Side-chain swaps in a minibinder against an Actinomycetota YCII-related domain-containing protein

Target sequence: MPQAGKSHLVIMFTVGPDDVAEGDRIFASHGEFMKGHPREGDVALLGYSVSKGPELSNPMDANSEPTGNTTFVVDEYYESPAGITRHWQDTTENWPEMSSSAPAWFAKATIVTLHNGTVVQAL

Starting binder sequence: DLEKLIELAREGLREMEENPDLNIFFLQTDDYFIFWFRRSGSIIVTIIARDGSIVETFRYDRRRR

Folding the sequences together gives this model.
Amino acid sequence: MPQAGKSHLVIMFTVGPDDVAEGDRIFASHGEFMKGHPREGDVALLGYSVSKGPELSNPMDANSEPTGNTTFVVDEYYESPAGITRHWQDTTENWPEMSSSAPAWFAKATIVTLHNGTVVQAL
Amino acid sequence: DLEKLIELAREGLREMEENPDLNIFFLQTDDYFIFWFRRSGSIIVTIIARDGSIVETFRYDRRRR
């Protein structure tokens, strides 16, 4: 649940059409892994989603032509910055894809990250 | 080219050694994705071509020294 003052990690991955199916697989695995994150205390995961959709040729125009690429957006809300630190510790220790196929897939993507975000507006 | 990649890998290693809370670090260039991550007290560095093929992997393991 987004709430002003809480921490926010966002990662956007844009890949070509040949890499979408692997992205689907990787993020299904990631969703299962995220079920292990604590939901209470200063490290708590408050909200998690992965969304995907077509990249558009003009990001300011929802009706512009698709580029052919797909963007995956990973959204994670935490009680505090300690949750983000814990997330990466757990990812590198416990998410099997991080030591196997995920880095190779990341290498094919264009990546934009908000690592240490603070929620400034929420409803 | 290879010397440049090794230099970048060492810079990322120093960053992670200086910041014990930093568990993951990556750098993307036009030709490569360089990935540092901490696992079980080691730092693993992987250099990957943009097509996903692994160029090199090496491990820094202070506990095994």
């Amino acid at each position: 649940m987004p709430q002003a003052g809480k921490s926010h990690l966002v990662i956007m991955f844009t890949v070509g059409p040949d890499d979408v199916a692997e992205g689907d697989r990787i993020f299904a695995s990631h969703g299962e892994f995220m079920k292990g994150h604590p939901r209470e205390g200063d490290v708590a995961l408050l909200g998690y989603s992965v969304s995907k959709g077509p990249e558009l040729s003009n990001p300011m125009d929802a009706n512009s032509e698709p580029t052919g690429n797909t963007t995956f957006v990973v959204d994670e809300y935490y009680e505090s910055p300690a949750g983000i630190t814990r997330h990466w510790q757990d990812t590198t220790e416990n998410w099997p894809e991080m030591s196997s196929s995920a880095p190779a897939w990341f290498a094919k993507a264009t990546i934009v990250t908000l690592h240490n975000g603070t929620v400034v507006q929420a409803l | 080219d290879l010397e440049k990649l090794i230099e970048l890998a060492r810079e990322g290693l120093r960053e992670m050694e200086e910041n014990p809370d930093l568990n993951i670090f990556f750098l993307q260039t036009d030709d490569y994705f360089i990935f540092w991550f901490r696992r079980s007290g080691s730092i693993i560095v992987t250099i990957i071509a943009r097509d996903g093929s692994i160029v090199e992997t090496f491990r820094y393991d202070r506990r095994r020294r």

The site ran along a mostly helical stretch of the target, from Thr85 to Lys108, and on to Ala109 and Ile111. The 65-residue binder laid nonpolar strand residues against it, while polar residues hydrogen-bonded near target Thr92 and Ala107. All structures and effects on binding were computed by a structure prediction model, so they are plausible estimates rather than measurements.

Trial 1 put serine in place of Asn23 and lysine in place of Arg39. According to the prediction, the binder held the target better, and both swaps were kept. Loop residue Ser23 lay against target Trp88 and Gln89, as asparagine had. Lys39 retained a hydrogen bond to target Ser99 but lost one to the Thr92 backbone, while binder Gln28 gained one to the target's Ile111 backbone. Neither swap could be credited alone.

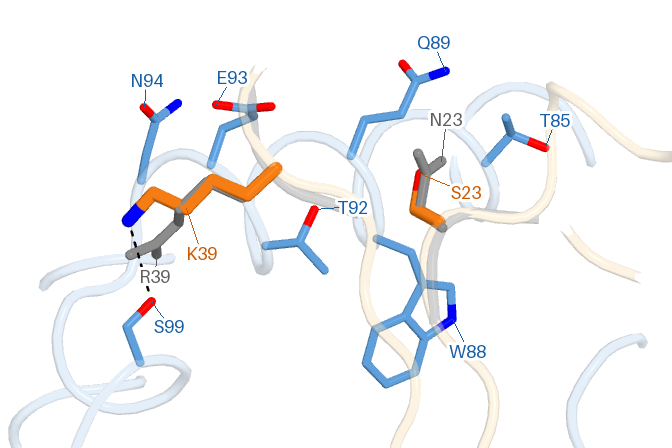
Positions 23 and 39, with the old side chains gray, the new serine and lysine orange, and target residues including Trp88, Gln89, Thr92 and Ser99 blue. In every panel, a dashed line is a polar contact in that particular model; some don't hold up in repeat predictions, and the text doesn't count them.

Trial 2 put methionine in place of Phe26 and lysine in place of Thr46. Predicted binding went up, making this the running best. On the third strand, Lys46 grazed target Ser99, where threonine had made no lasting contact. On the first, Met26 gave up the ring's packing against target Ile111, and binder Gln28 lost its bond there. These contacts did not explain the gain.

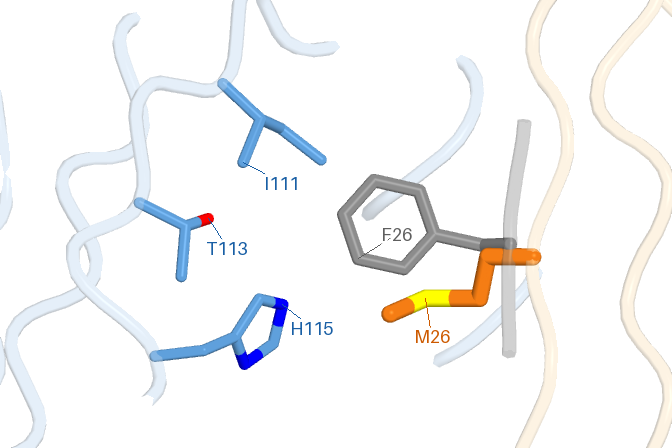
Methionine in place of Phe26, with target Ile111, Thr113 and His115.

With lysine in place of Ser23 and tryptophan in place of Arg50, the trial 3 binder appeared in the model to fall far short of the running best. It could not be placed reliably on the target. Tryptophan probably could not reproduce the loop arginine's hydrogen bonds to the backbone of target Ala107 and Ala109, though Lys23 may also have contributed.

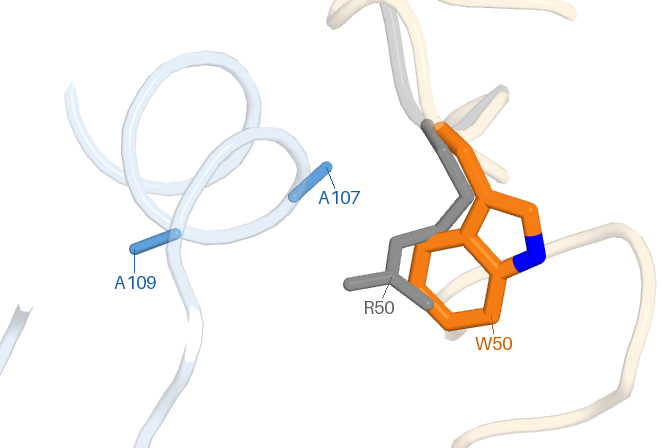
Tryptophan in place of Arg50, overlaid on the earlier design's pose, with target Ala107 and Ala109.

Trial 4 put tyrosine in place of Phe33 and alanine in place of Arg50. The prediction indicated a far weaker hold, again with an uncertain placement. Alanine's side chain cannot donate hydrogen bonds, and tyrosine added a hydroxyl to a ring that had rested on nonpolar target Phe106 and Ala107. Either could have been costly.

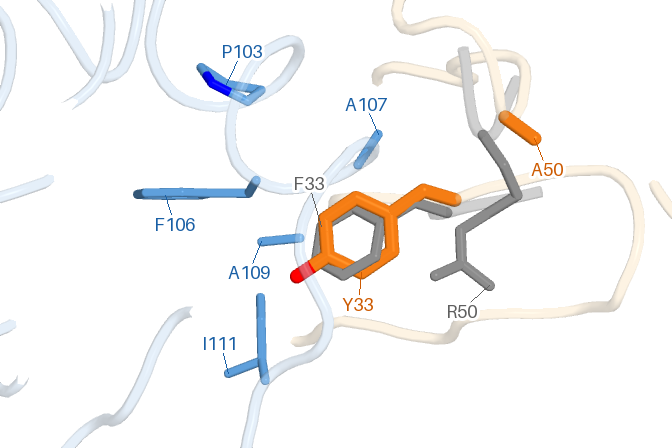
Tyrosine in place of Phe33 and alanine in place of Arg50, with target Phe106, Ala107 and Ala109.

Trial 5 put leucine in place of Phe33 and methionine in place of Phe37, both on the second strand. Computed binding rose, and both were carried forward. Leu33 preserved the packing against target Phe106 and Ala107, while Met37 reached target Met98 as well as Thr92 and Ser99. Binder Gln28 gained a bond to the target's Phe106 backbone. Slimmer nonpolar side chains may have fitted the helical surface more closely than rigid rings.

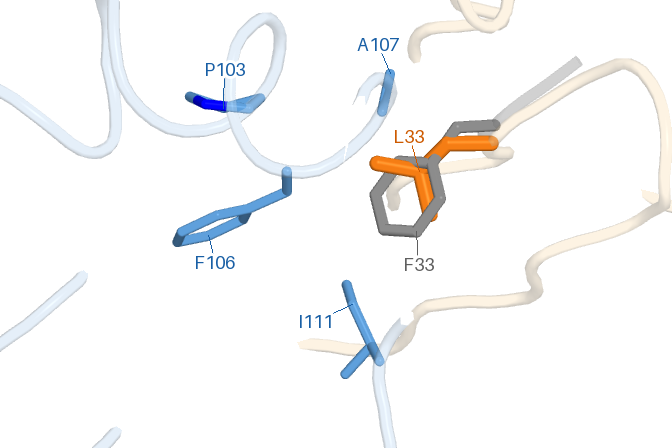
Leucine in place of Phe33, with target Pro103, Phe106, Ala107 and Ile111.

With tryptophan in place of Met37 and valine in place of Ala49, the trial 6 binder was predicted to trail the running best by a wide margin. Trp37 met target Thr92 and Pro103 but left Met98 and Ser99. Binder Lys39 switched its bond from target Ser99 to the Glu93 backbone, and binder Gln28 lost its bond to target Phe106. Position 49 still only brushed target Ala107, so the bulky indole seemed the likelier cause.

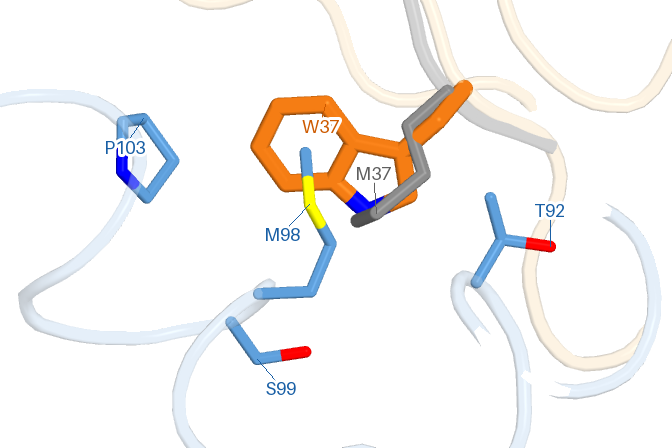
Tryptophan in place of Met37, with target Thr92, Met98, Ser99 and Pro103.

Trial 7 put valine in place of Ile24 and methionine in place of Gln28, both on the first strand. According to the prediction, the hold improved, and this became the running best. Val24 still rested on target Trp88 and Met98. Met28 traded bonds to the backbone of target Phe106 and Ala109 for light contact with those residues, Ala107 and Ile111. Binder Lys46 gained a bond to the target's Ser99 backbone, which may have compensated.

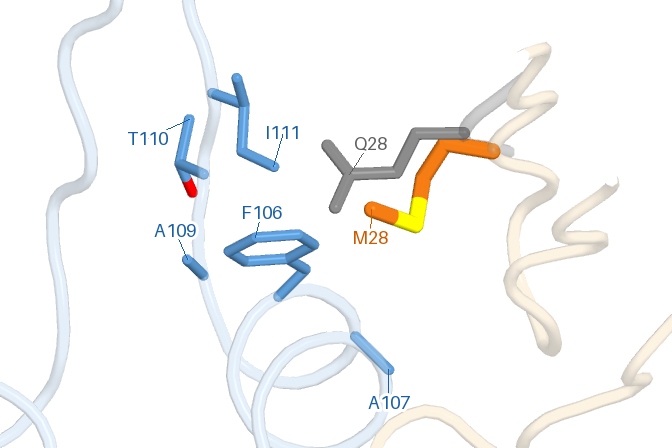
Methionine in place of Gln28, with target Phe106, Ala107, Ala109 and Ile111.

Trial 8 put aspartate in place of Leu22 and arginine in place of Met28. Predicted binding stayed about level, and neither was kept. Loop position 22 had no stable contact before or after. Arg28 bonded to the backbone of target Ala107 and Ala109, but binder Arg50 lost its bonds to both, suggesting that one arginine merely displaced the other.

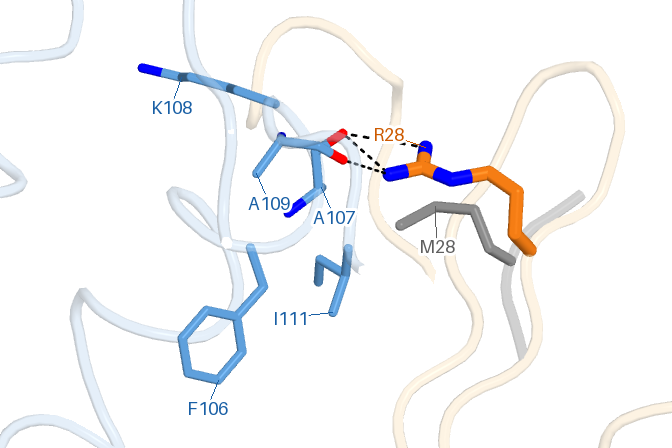
Arginine in place of Met28, with target Ala107, Lys108 and Ala109.

With phenylalanine in place of Ser23 and serine in place of Asp51, the trial 9 binder roughly matched the running best in the model and was not adopted. Phe23 touched target Gln89 in addition to Trp88, and position 51 still only skimmed target Lys108. The extra packing brought no evident benefit.

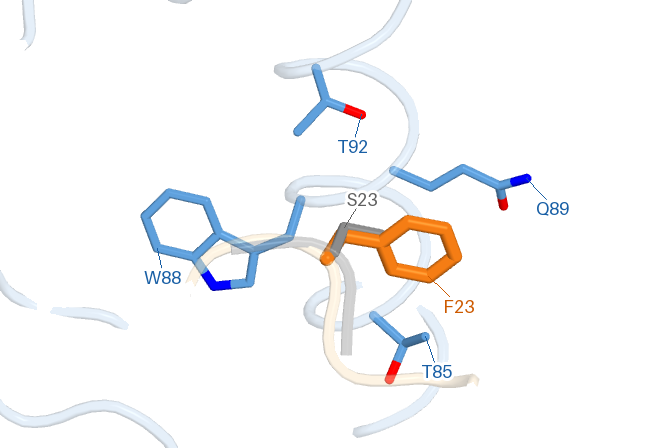
Phenylalanine in place of Ser23, with target Thr85, Trp88, Gln89 and Thr92.

Trial 10 put asparagine in place of Asp21 and isoleucine in place of Leu33. The pair was predicted to weaken the hold. Position 21 stayed in faint contact with target Thr85. Ile33 kept target Ala107 but ceded Phe106 to binder Phe35, and binder Met37 and Lys46 lost their contacts with target Ser99. Branching closer to the backbone may have made isoleucine a poorer fit.

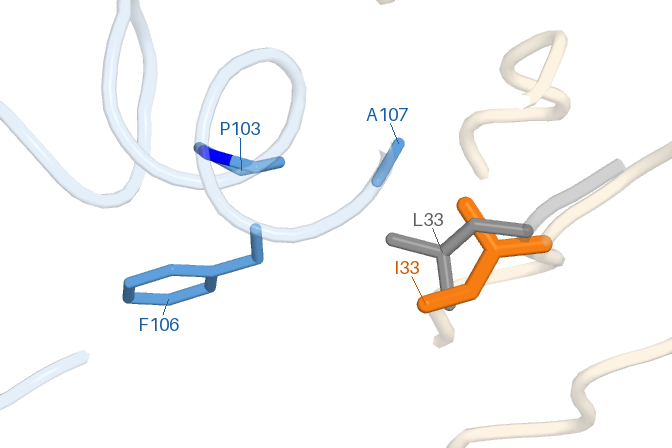
Isoleucine in place of Leu33, with target Pro103, Phe106 and Ala107.

Trial 11 put phenylalanine in place of Ser23 and asparagine in place of Ser40. Computed binding hardly moved, and the running best stood. Phe23 again added target Gln89, while Asn40 lost both the backbone and side-chain bonds that serine had made to target Glu93. Those loop bonds were either dispensable or offset by the new packing.

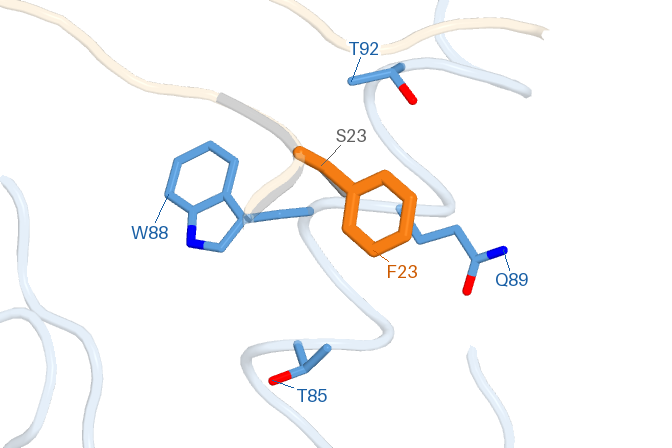
Phenylalanine in place of Ser23, with target residues including Trp88 and Gln89.

With arginine in place of Met28 and valine in place of Thr57, the trial 12 binder was predicted to be on a par with the running best, which was retained. Position 57, on the fourth strand, made no lasting contact either way. Arg28 bonded to the backbone of target Phe106, Ala107 and Ala109, and binder Arg50 again lost its bonds, consistent with competition for the same carbonyls.

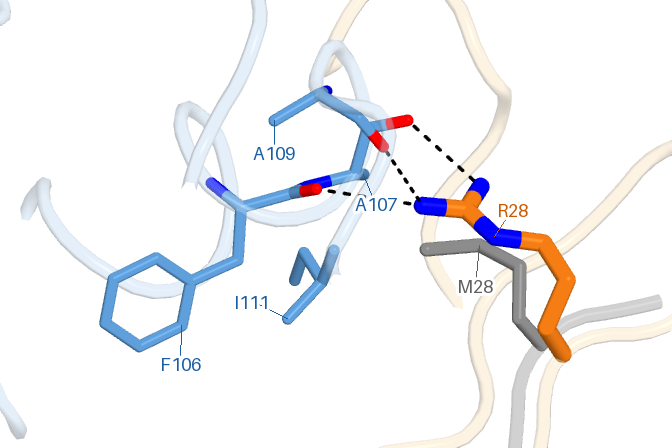
Arginine in place of Met28, with target Phe106, Ala107, Ala109 and Ile111.

Trial 13 put serine in place of Asp1 and valine in place of Lys39. According to the prediction, the binder held the target far less well. Position 1 had no stable contact in either form. Val39 lost the hydrogen bond to target Ser99 and only grazed Thr92, suggesting that this position needed a long donor such as lysine or arginine.

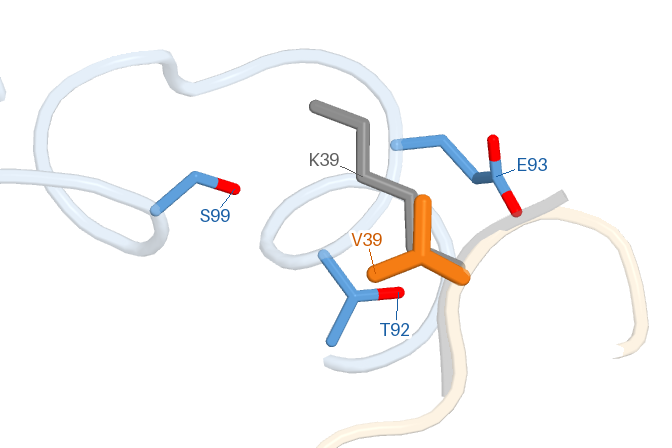
Valine in place of Lys39, with target Thr92, Glu93 and Ser99.

Trial 14 put lysine in place of Leu33 and glutamine in place of Arg50. Predicted binding fell sharply. Lys33 bonded to the backbone of target Ala107 but no longer packed against Phe106, and the shorter, neutral Gln50 made neither of arginine's bonds. Binder Met37 and Lys46 also lost their contacts with target Ser99. Both swaps plausibly contributed.

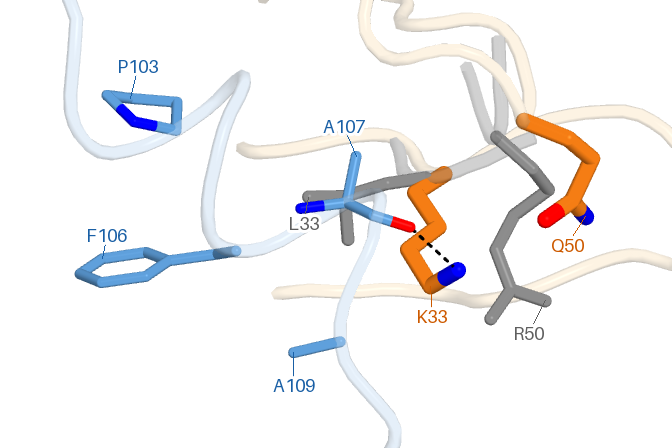
Lysine in place of Leu33 and glutamine in place of Arg50, with target Phe106, Ala107 and Ala109.

With serine in place of Val24 and glutamate in place of Asp51, the trial 15 binder appeared in the model to greatly underperform the running best. Ser24 only brushed target Trp88, Thr92 and Met98, whereas position 51 kept its charge and its faint contact with target Lys108. Losing valine's nonpolar packing was the likelier cause.

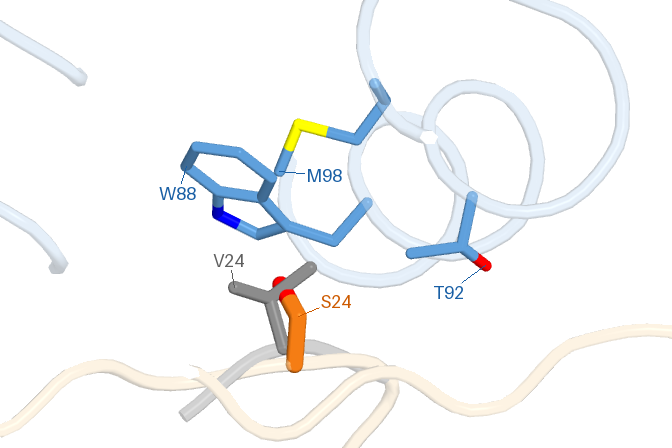
Serine in place of Val24, with target Trp88, Thr92 and Met98.

Trial 16 put aspartate in place of Met28 and glutamate in place of Arg50. Computed binding dropped steeply. Asp28 made no lasting contact, and Glu50 merely skimmed target Ala107 and Lys108, without arginine's bonds. Carboxylates cannot donate hydrogen bonds, so both probably suited the target's backbone carbonyls poorly.

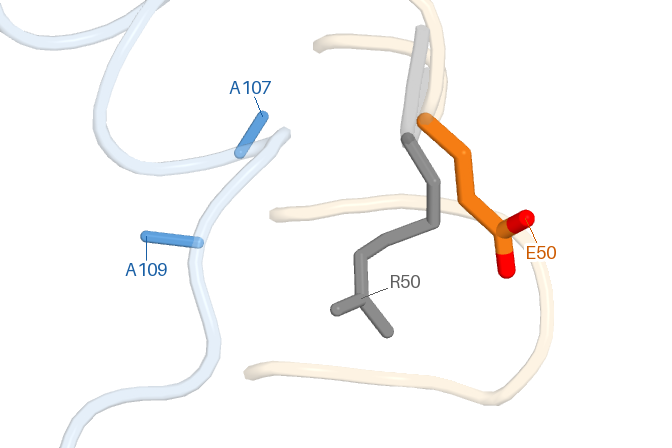
Glutamate in place of Arg50, with target Ala107 and Ala109.

The best design overall came from trial 7 and was predicted to bind far better than the start, with a confidently modelled interface. It carried Ser23, Val24, Met26, Met28, Leu33, Met37, Lys39 and Lys46.

Final binder sequence: DLEKLIELAREGLREMEENPDLSVFMLMTDDYLIFWMRKSGSIIVKIIARDGSIVETFRYDRRRR

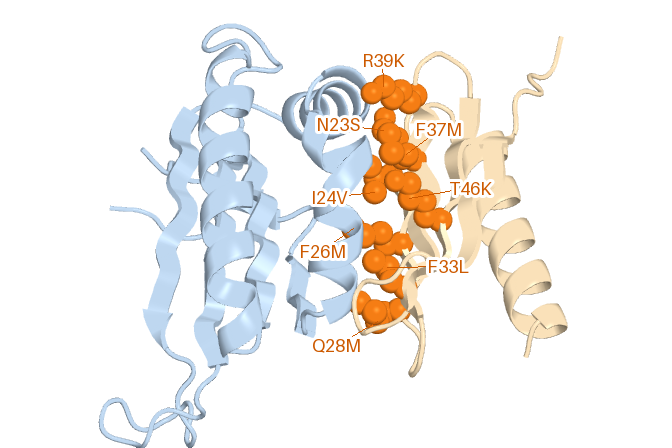
The final complex, with the target pale blue, the binder pale orange and side chains that differ from the start as orange spheres.

The predictions favored a nonpolar binder face of mostly moderate bulk: Val24 on target Trp88 and Met98, Leu33 on target Phe106 and Ala107, and Met37 on target Thr92 and Ser99. Binder Phe35 and Ile48, never varied, completed the packing around target Pro103. Around this face, they favored long, positively charged donors, with Lys39 and Lys46 reaching target Ser99 and Arg50 reaching the backbone of target Ala107 and Ala109. Binder position 23 accepted either serine or phenylalanine, and a second arginine at 28 brought no evident gain.

Although paired swaps left individual effects uncertain, the predictions disfavored every design that replaced Arg50. They also disfavored designs with serine at 24, tryptophan at 37, valine at 39, or isoleucine, tyrosine or lysine at 33.